# Substitutions in a nanobody against a tetratricopeptide repeat protein

The target is a tetratricopeptide repeat protein from Bacillaceae: MNRYEESYHLYDEGMVRFENGDYPSSLNCFLKSCELNEHFKTYSRIGECLTKLGKQNESVTYMKKAFELNPNNDKVSLQYSEALIMSGNIIRAREILIRLIDRNSSYKPAKIVLDKISRLNK

The starting nanobody, numbered sequentially along its chain: QVQLVESGGGLVQSGDSLRLSCTASGRTYSINALGWYRQAPGKRRELVADITRSGSTYYADSVKGRFTISRDNTKDTVYLQMNSLKPEDTAVYYCNADVDDRSFGYWGKGTQVTVSS

Folding the sequences together gives this model.
Amino acid sequence: MNRYEESYHLYDEGMVRFENGDYPSSLNCFLKSCELNEHFKTYSRIGECLTKLGKQNESVTYMKKAFELNPNNDKVSLQYSEALIMSGNIIRAREILIRLIDRNSSYKPAKIVLDKISRLNK
Amino acid sequence: QVQLVESGGGLVQSGDSLRLSCTASGRTYSINALGWYRQAPGKRRELVADITRSGSTYYADSVKGRFTISRDNTKDTVYLQMNSLKPEDTAVYYCNADVDDRSFGYWGKGTQVTVSS
């Protein structure tokens, strides 16, 4: 099995454990997958696991990595903006959300989040 | 399931142009983005360019201004126009169809691009 095939297998295994709520085991699978093949989806999943485990500071780091690898992905842009909001970086989060809505005006999750931070008085 | 077939690779000289094509078949309605990755010997596979269903485009810094991605929805085909090619662009180019968060999506088998000086 070449490293890309093994990486896909580990990613799939990680998703099974994630769907079952076993976040520590899921995280381990995604970390191993990412060692073999760096991918923005894998960084996103690592961040999701870390958030579920209450490790928000580490999660923000991985959400940033996912966004940097593919800033054109709507989910990853949204996830990084949400992580920035939780870290208090509202200005940067707003910038990302506005650009996301500009390129995809039908992506309702971004509008919901932007409205939410507007209610926080900026 | 989605099948992807790349074409248009080859051997060219520095400064030349090439146009890659990738045609999707199967459940193409599920595709959220079509894109091109490349892998040079000894390097990681990297995202070169993609285009979303809404038409939004992304380009890696190393190819901005030289490469253009476009999509013909009537043929389920994505194109990568590669201008001003450099030896550093030598790689296997892979088409990718992003369909959901559950997987890495679908990949073509790749097409070799070799740029000689």

All structures and outcomes here are computed predictions, not measurements.

## R102I

Carrying R102I, the binder is predicted to bind worse than the parent sequence, initially the starting nanobody. In the binder's CDR3 loop, R102 forms salt bridges with target D12 and E19 and rests against M15 and E19. Isoleucine is shorter and uncharged, and the candidate has no reliable pose, probably because it cannot pair with these acids.

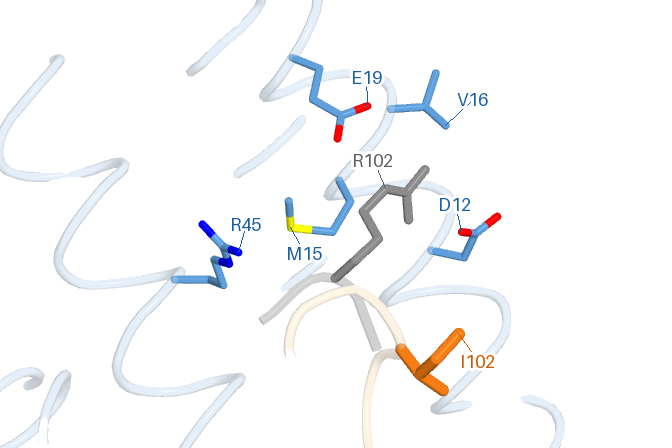
R102I overlaid on the parent pose near target D12, M15 and E19, with the old side chain gray, the new one orange and target residues blue. Each close-up shows one of several predicted models, with close polar atoms joined by dashes; the text counts only contacts that most of the models share.

## T57S

Variant T57S is classed as preserving predicted affinity. Threonine and serine at this CDR2 position both only graze target N72, so the missing methyl group seems unimportant. Binder framework residue Q39 loses its hydrogen bond and packing with target Y4 at no evident cost.

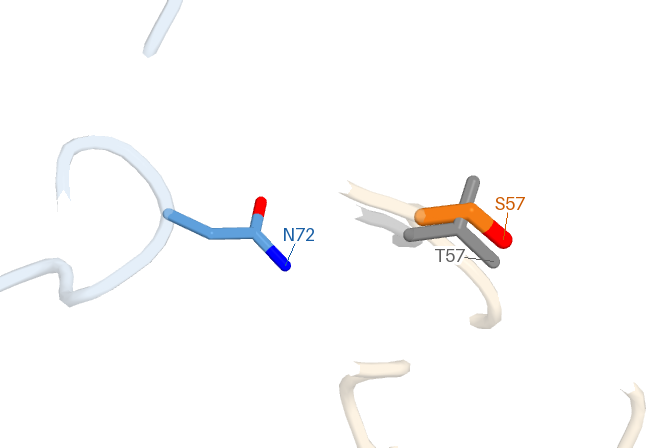
T57S beside target N72.

## R102P

If R102P is tested, it should come out far behind the parent sequence. No dependable pose emerges. Proline removes the charge that pairs with target D12 and E19, and its ring may also constrain the CDR3 backbone.

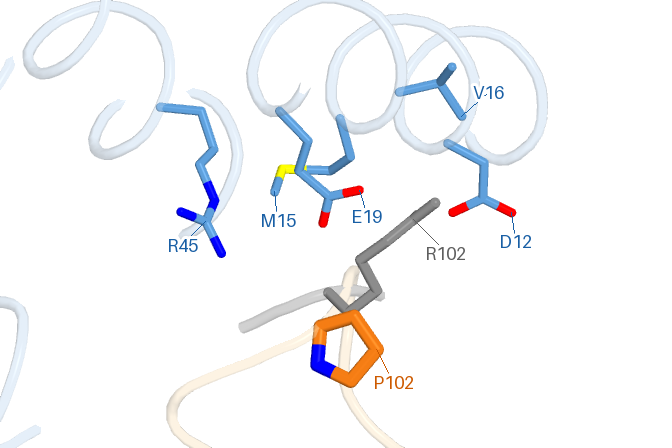
R102P near target D12, M15 and E19.

## T57I

In the calculations, T57I appears to boost binding, and it joins the parent sequence. Isoleucine, like threonine, only brushes target N72. Elsewhere, the backbone hydrogen bond to target Y11 passes from binder D101 to R102, and binder Q39 again leaves target Y4. These contacts do not clearly explain the gain.

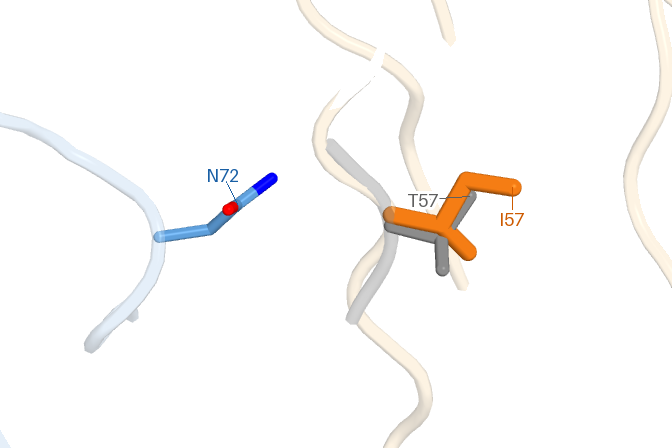
T57I beside target N72.

## R102M

With R102M in place, predicted binding falls sharply. The parent's arginine makes a backbone hydrogen bond to target Y11 as well as its salt bridges and packing, whereas the candidate has no trustworthy pose. Methionine is long and flexible but neutral, which suggests that reach alone cannot replace the charge.

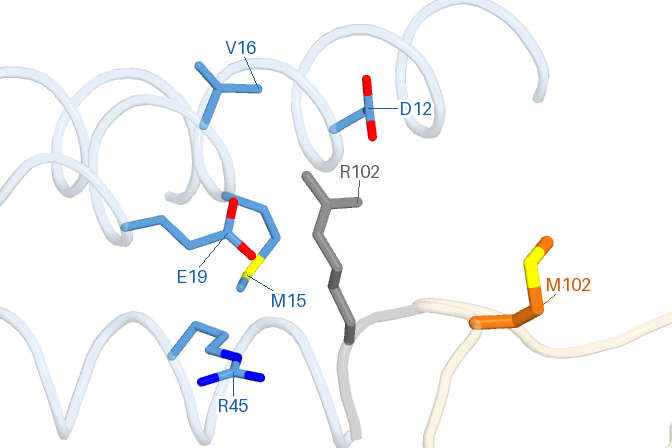
R102M overlaid on the parent pose near target D12, M15 and E19.

## Y58F

Carrying Y58F, the binder is expected to bind better than the parent sequence, and the substitution is kept. Both aromatic rings at this CDR2 position lie against P71 and N72 in a target loop. The tyrosine hydroxyl has no hydrogen-bond partner on the target, so removing it may lower the cost of shedding water while preserving the packing.

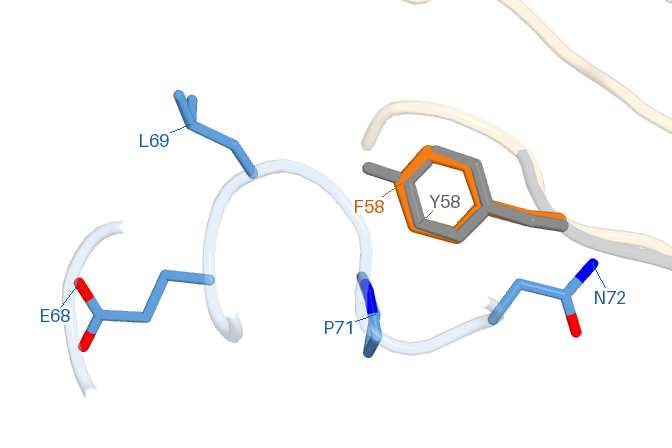
Y58F beside target P71 and N72.

## S54R

Variant S54R is classed as leaving predicted affinity about unchanged. In CDR2, serine hydrogen-bonds to the backbone of target R103. Arginine instead hydrogen-bonds to and packs against neighboring N104, apparently an even trade. The parent keeps serine.

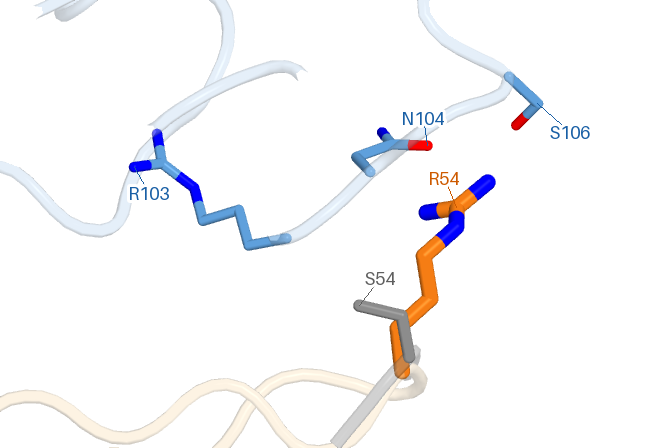
S54R near target R103 and N104.

## S56N

If S56N is tested, it should fall well behind the parent sequence. This CDR2 serine hydrogen-bonds to target N72 through both backbone and side chain, and packs against target R103. Asparagine keeps the backbone bond and the packing, but its side chain bonds to the R103 backbone instead. The bond to target Y11 also shifts from binder R102 back to D101. The small hydroxyl probably fits N72 in a way the larger amide cannot.

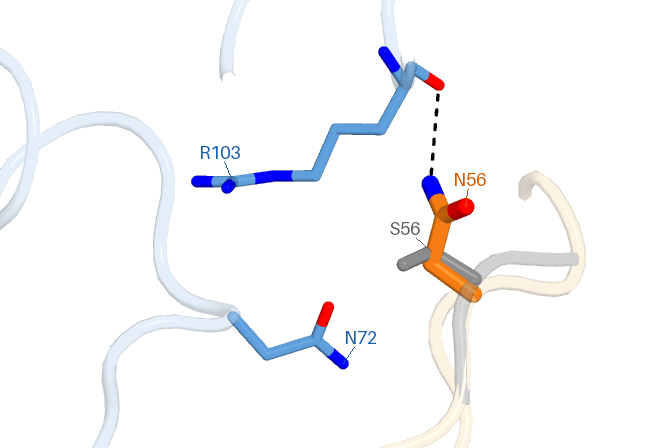
S56N with target N72 and R103.

## S54K

In the model, S54K appears neutral for binding and is not adopted. Lysine gives up serine's hydrogen bond to the target R103 backbone and simply leans on N104. That bond therefore seems replaceable, and there appears to be room for a long side chain.

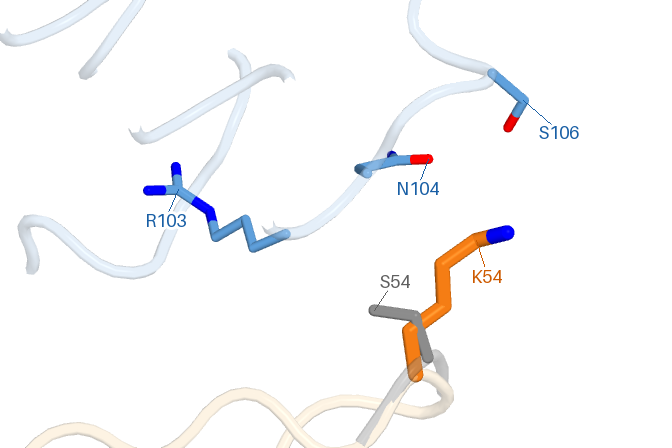
S54K near target R103 and N104.

## S103T

With S103T in place, predicted binding rises, and the parent sequence now carries T57I, Y58F and S103T. Both residues at this CDR3 position hydrogen-bond to target K41 through their backbone. The unchanged contact does not explain the gain, though threonine's branched side chain might steady the loop.

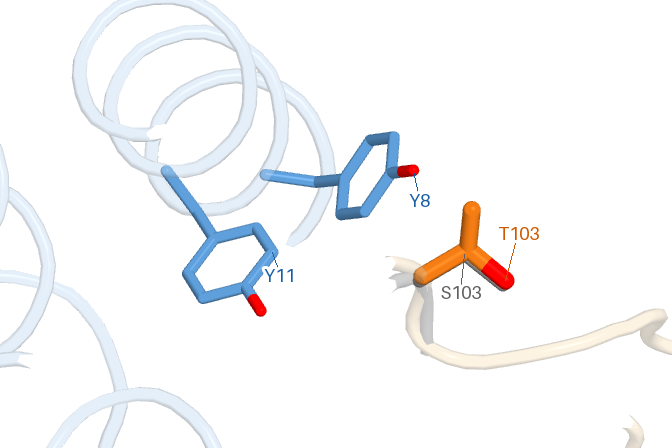
S103T near target Y8 and Y11.

## D101G

Carrying D101G, the binder is predicted to bind much worse than the parent sequence. In CDR3, D101 forms salt bridges with target R45 and K75, packs against K75 and makes a backbone hydrogen bond to target R45. The candidate lacks a reliable pose. Glycine removes both charge and packing, and may loosen the loop.

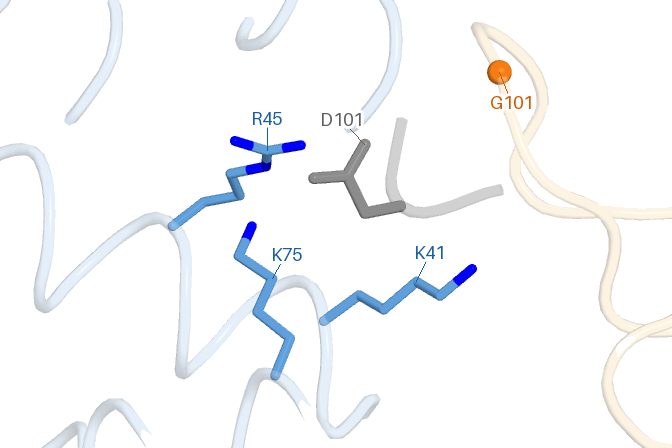
D101G overlaid on the parent pose near target K41, R45 and K75.

## D101A

Variant D101A is classed as greatly lowering predicted affinity, again without a dependable pose. Alanine is less flexible than glycine, so a looser backbone is unlikely to be the whole explanation. Both lack the carboxylate that complements target R45 and K75.

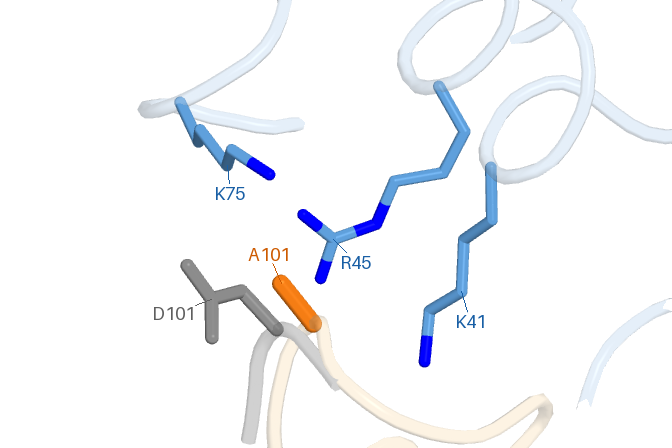
D101A near target K41, R45 and K75.

## Y29S

If Y29S is tested, it should come out level with the parent sequence, which retains tyrosine. Neither residue at this CDR1 position makes a lasting contact with the target. Binder D101 does lose its salt bridges to target R45 and K75, so the aspartate's value may lie partly in general charge complementarity or loop shape rather than in those exact pairings.

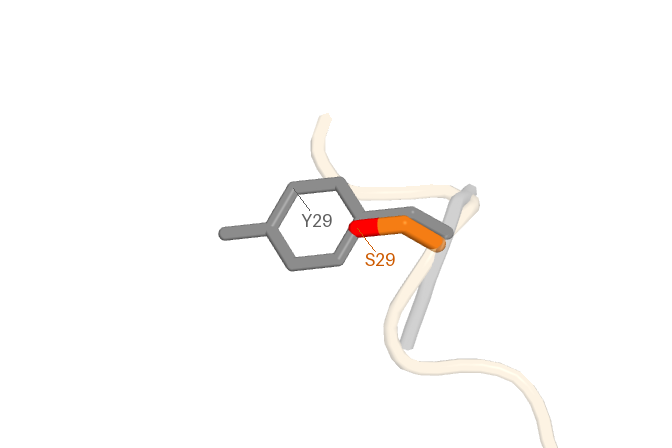
Y29S, with no target residue close enough to draw.

## F58D

In the calculations, F58D appears to compromise binding severely, and no credible pose is found. The ring that covers target P71 and N72 gives way to a short, charged side chain. Aspartate probably offers too little packing surface and is costly to bury against proline.

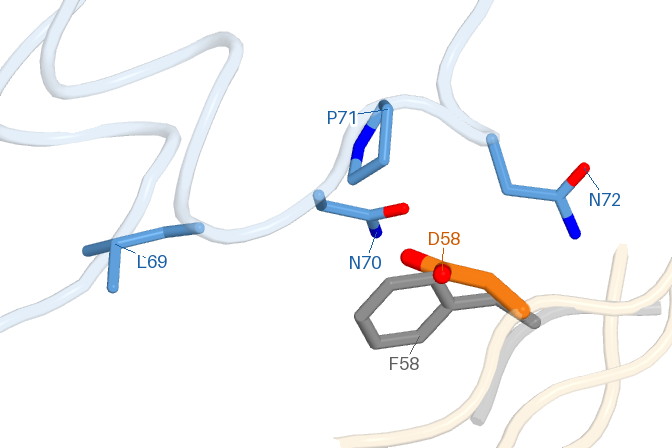
F58D overlaid on the parent pose near target P71 and N72.

## R102P in the current parent

With R102P in place, predicted binding again drops steeply, and the pose is uncertain. The parent's arginine bridges target D12 and E19, packs against M15 and bonds to Y11 through its backbone. The substitutions kept so far evidently cannot compensate for its replacement by proline.

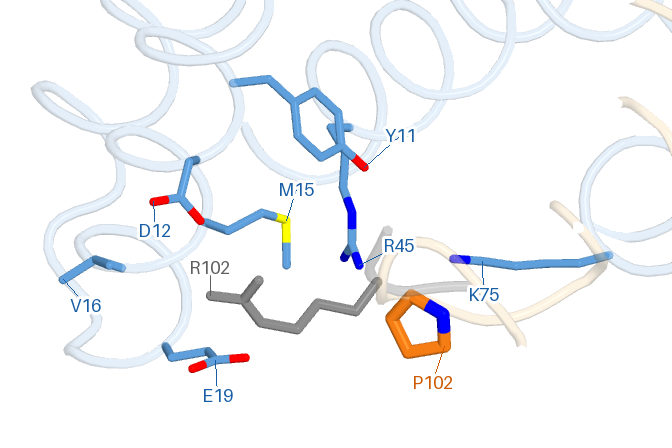
R102P near target Y11, D12, M15 and E19.

## I57E

Carrying I57E, the binder is predicted to bind much like the parent sequence, so isoleucine stays. Glutamate also only grazes target N72, while binder D50 gains a hydrogen bond to target N70. Since a charged residue does about as well, hydrophobicity alone is unlikely to explain the earlier gain from isoleucine.

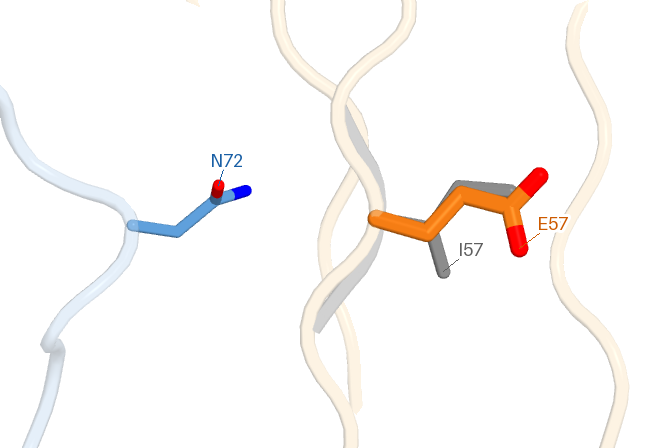
I57E beside target N72.

## R102S

Variant R102S is classed as strongly lowering predicted affinity and has no reliable pose. Serine is polar, but too short to span target D12 and E19, and it carries no charge. Like isoleucine, proline and methionine, it lacks the positive group that this acidic patch seems to require.

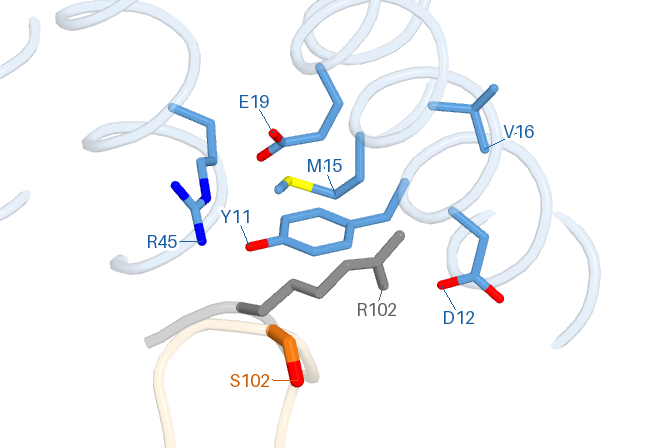
R102S near target Y11, D12, M15 and E19.

## The resulting design

The best design combines T57I, Y58F and S103T: QVQLVESGGGLVQSGDSLRLSCTASGRTYSINALGWYRQAPGKRRELVADITRSGSIFYADSVKGRFTISRDNTKDTVYLQMNSLKPEDTAVYYCNADVDDRTFGYWGKGTQVTVSS

It is predicted to bind far better than the starting nanobody, and its interface is modelled with confidence.

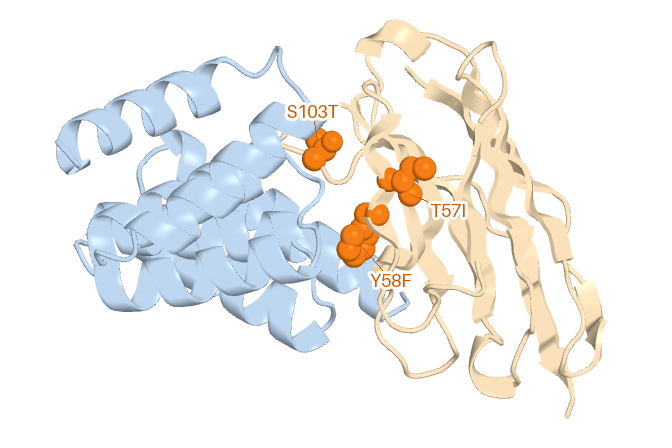
The final complex, with the target pale blue, the binder pale orange and the side chains that differ from the start as orange spheres.

## What this target wants from a binder

The predictions favor a CDR3 whose charges complement the target's helices: arginine at binder position 102 for target D12 and E19, and aspartate at 101 for target R45 and K75. Threonine is preferred to serine at binder position 103. In CDR2, the predictions favor a small hydroxyl at 56 to hydrogen-bond with target N72, and an aromatic ring at 58 against target P71 and N72, with phenylalanine ahead of tyrosine.

Other modelled contacts are untested by substitution. Binder D98 pairs with target K41, binder R44 with target E38, and binder D50 hydrogen-bonds to target N72. Binder F104 packs among target Y4, Y8, Y11, H39 and K41, while binder W107 also engages Y4.

Binder positions 29, 54 and 57 accept quite different side chains, although isoleucine outperforms threonine at 57. The predictions argue against neutral replacements at 101 or 102, asparagine at 56, and aspartate in place of the ring at 58.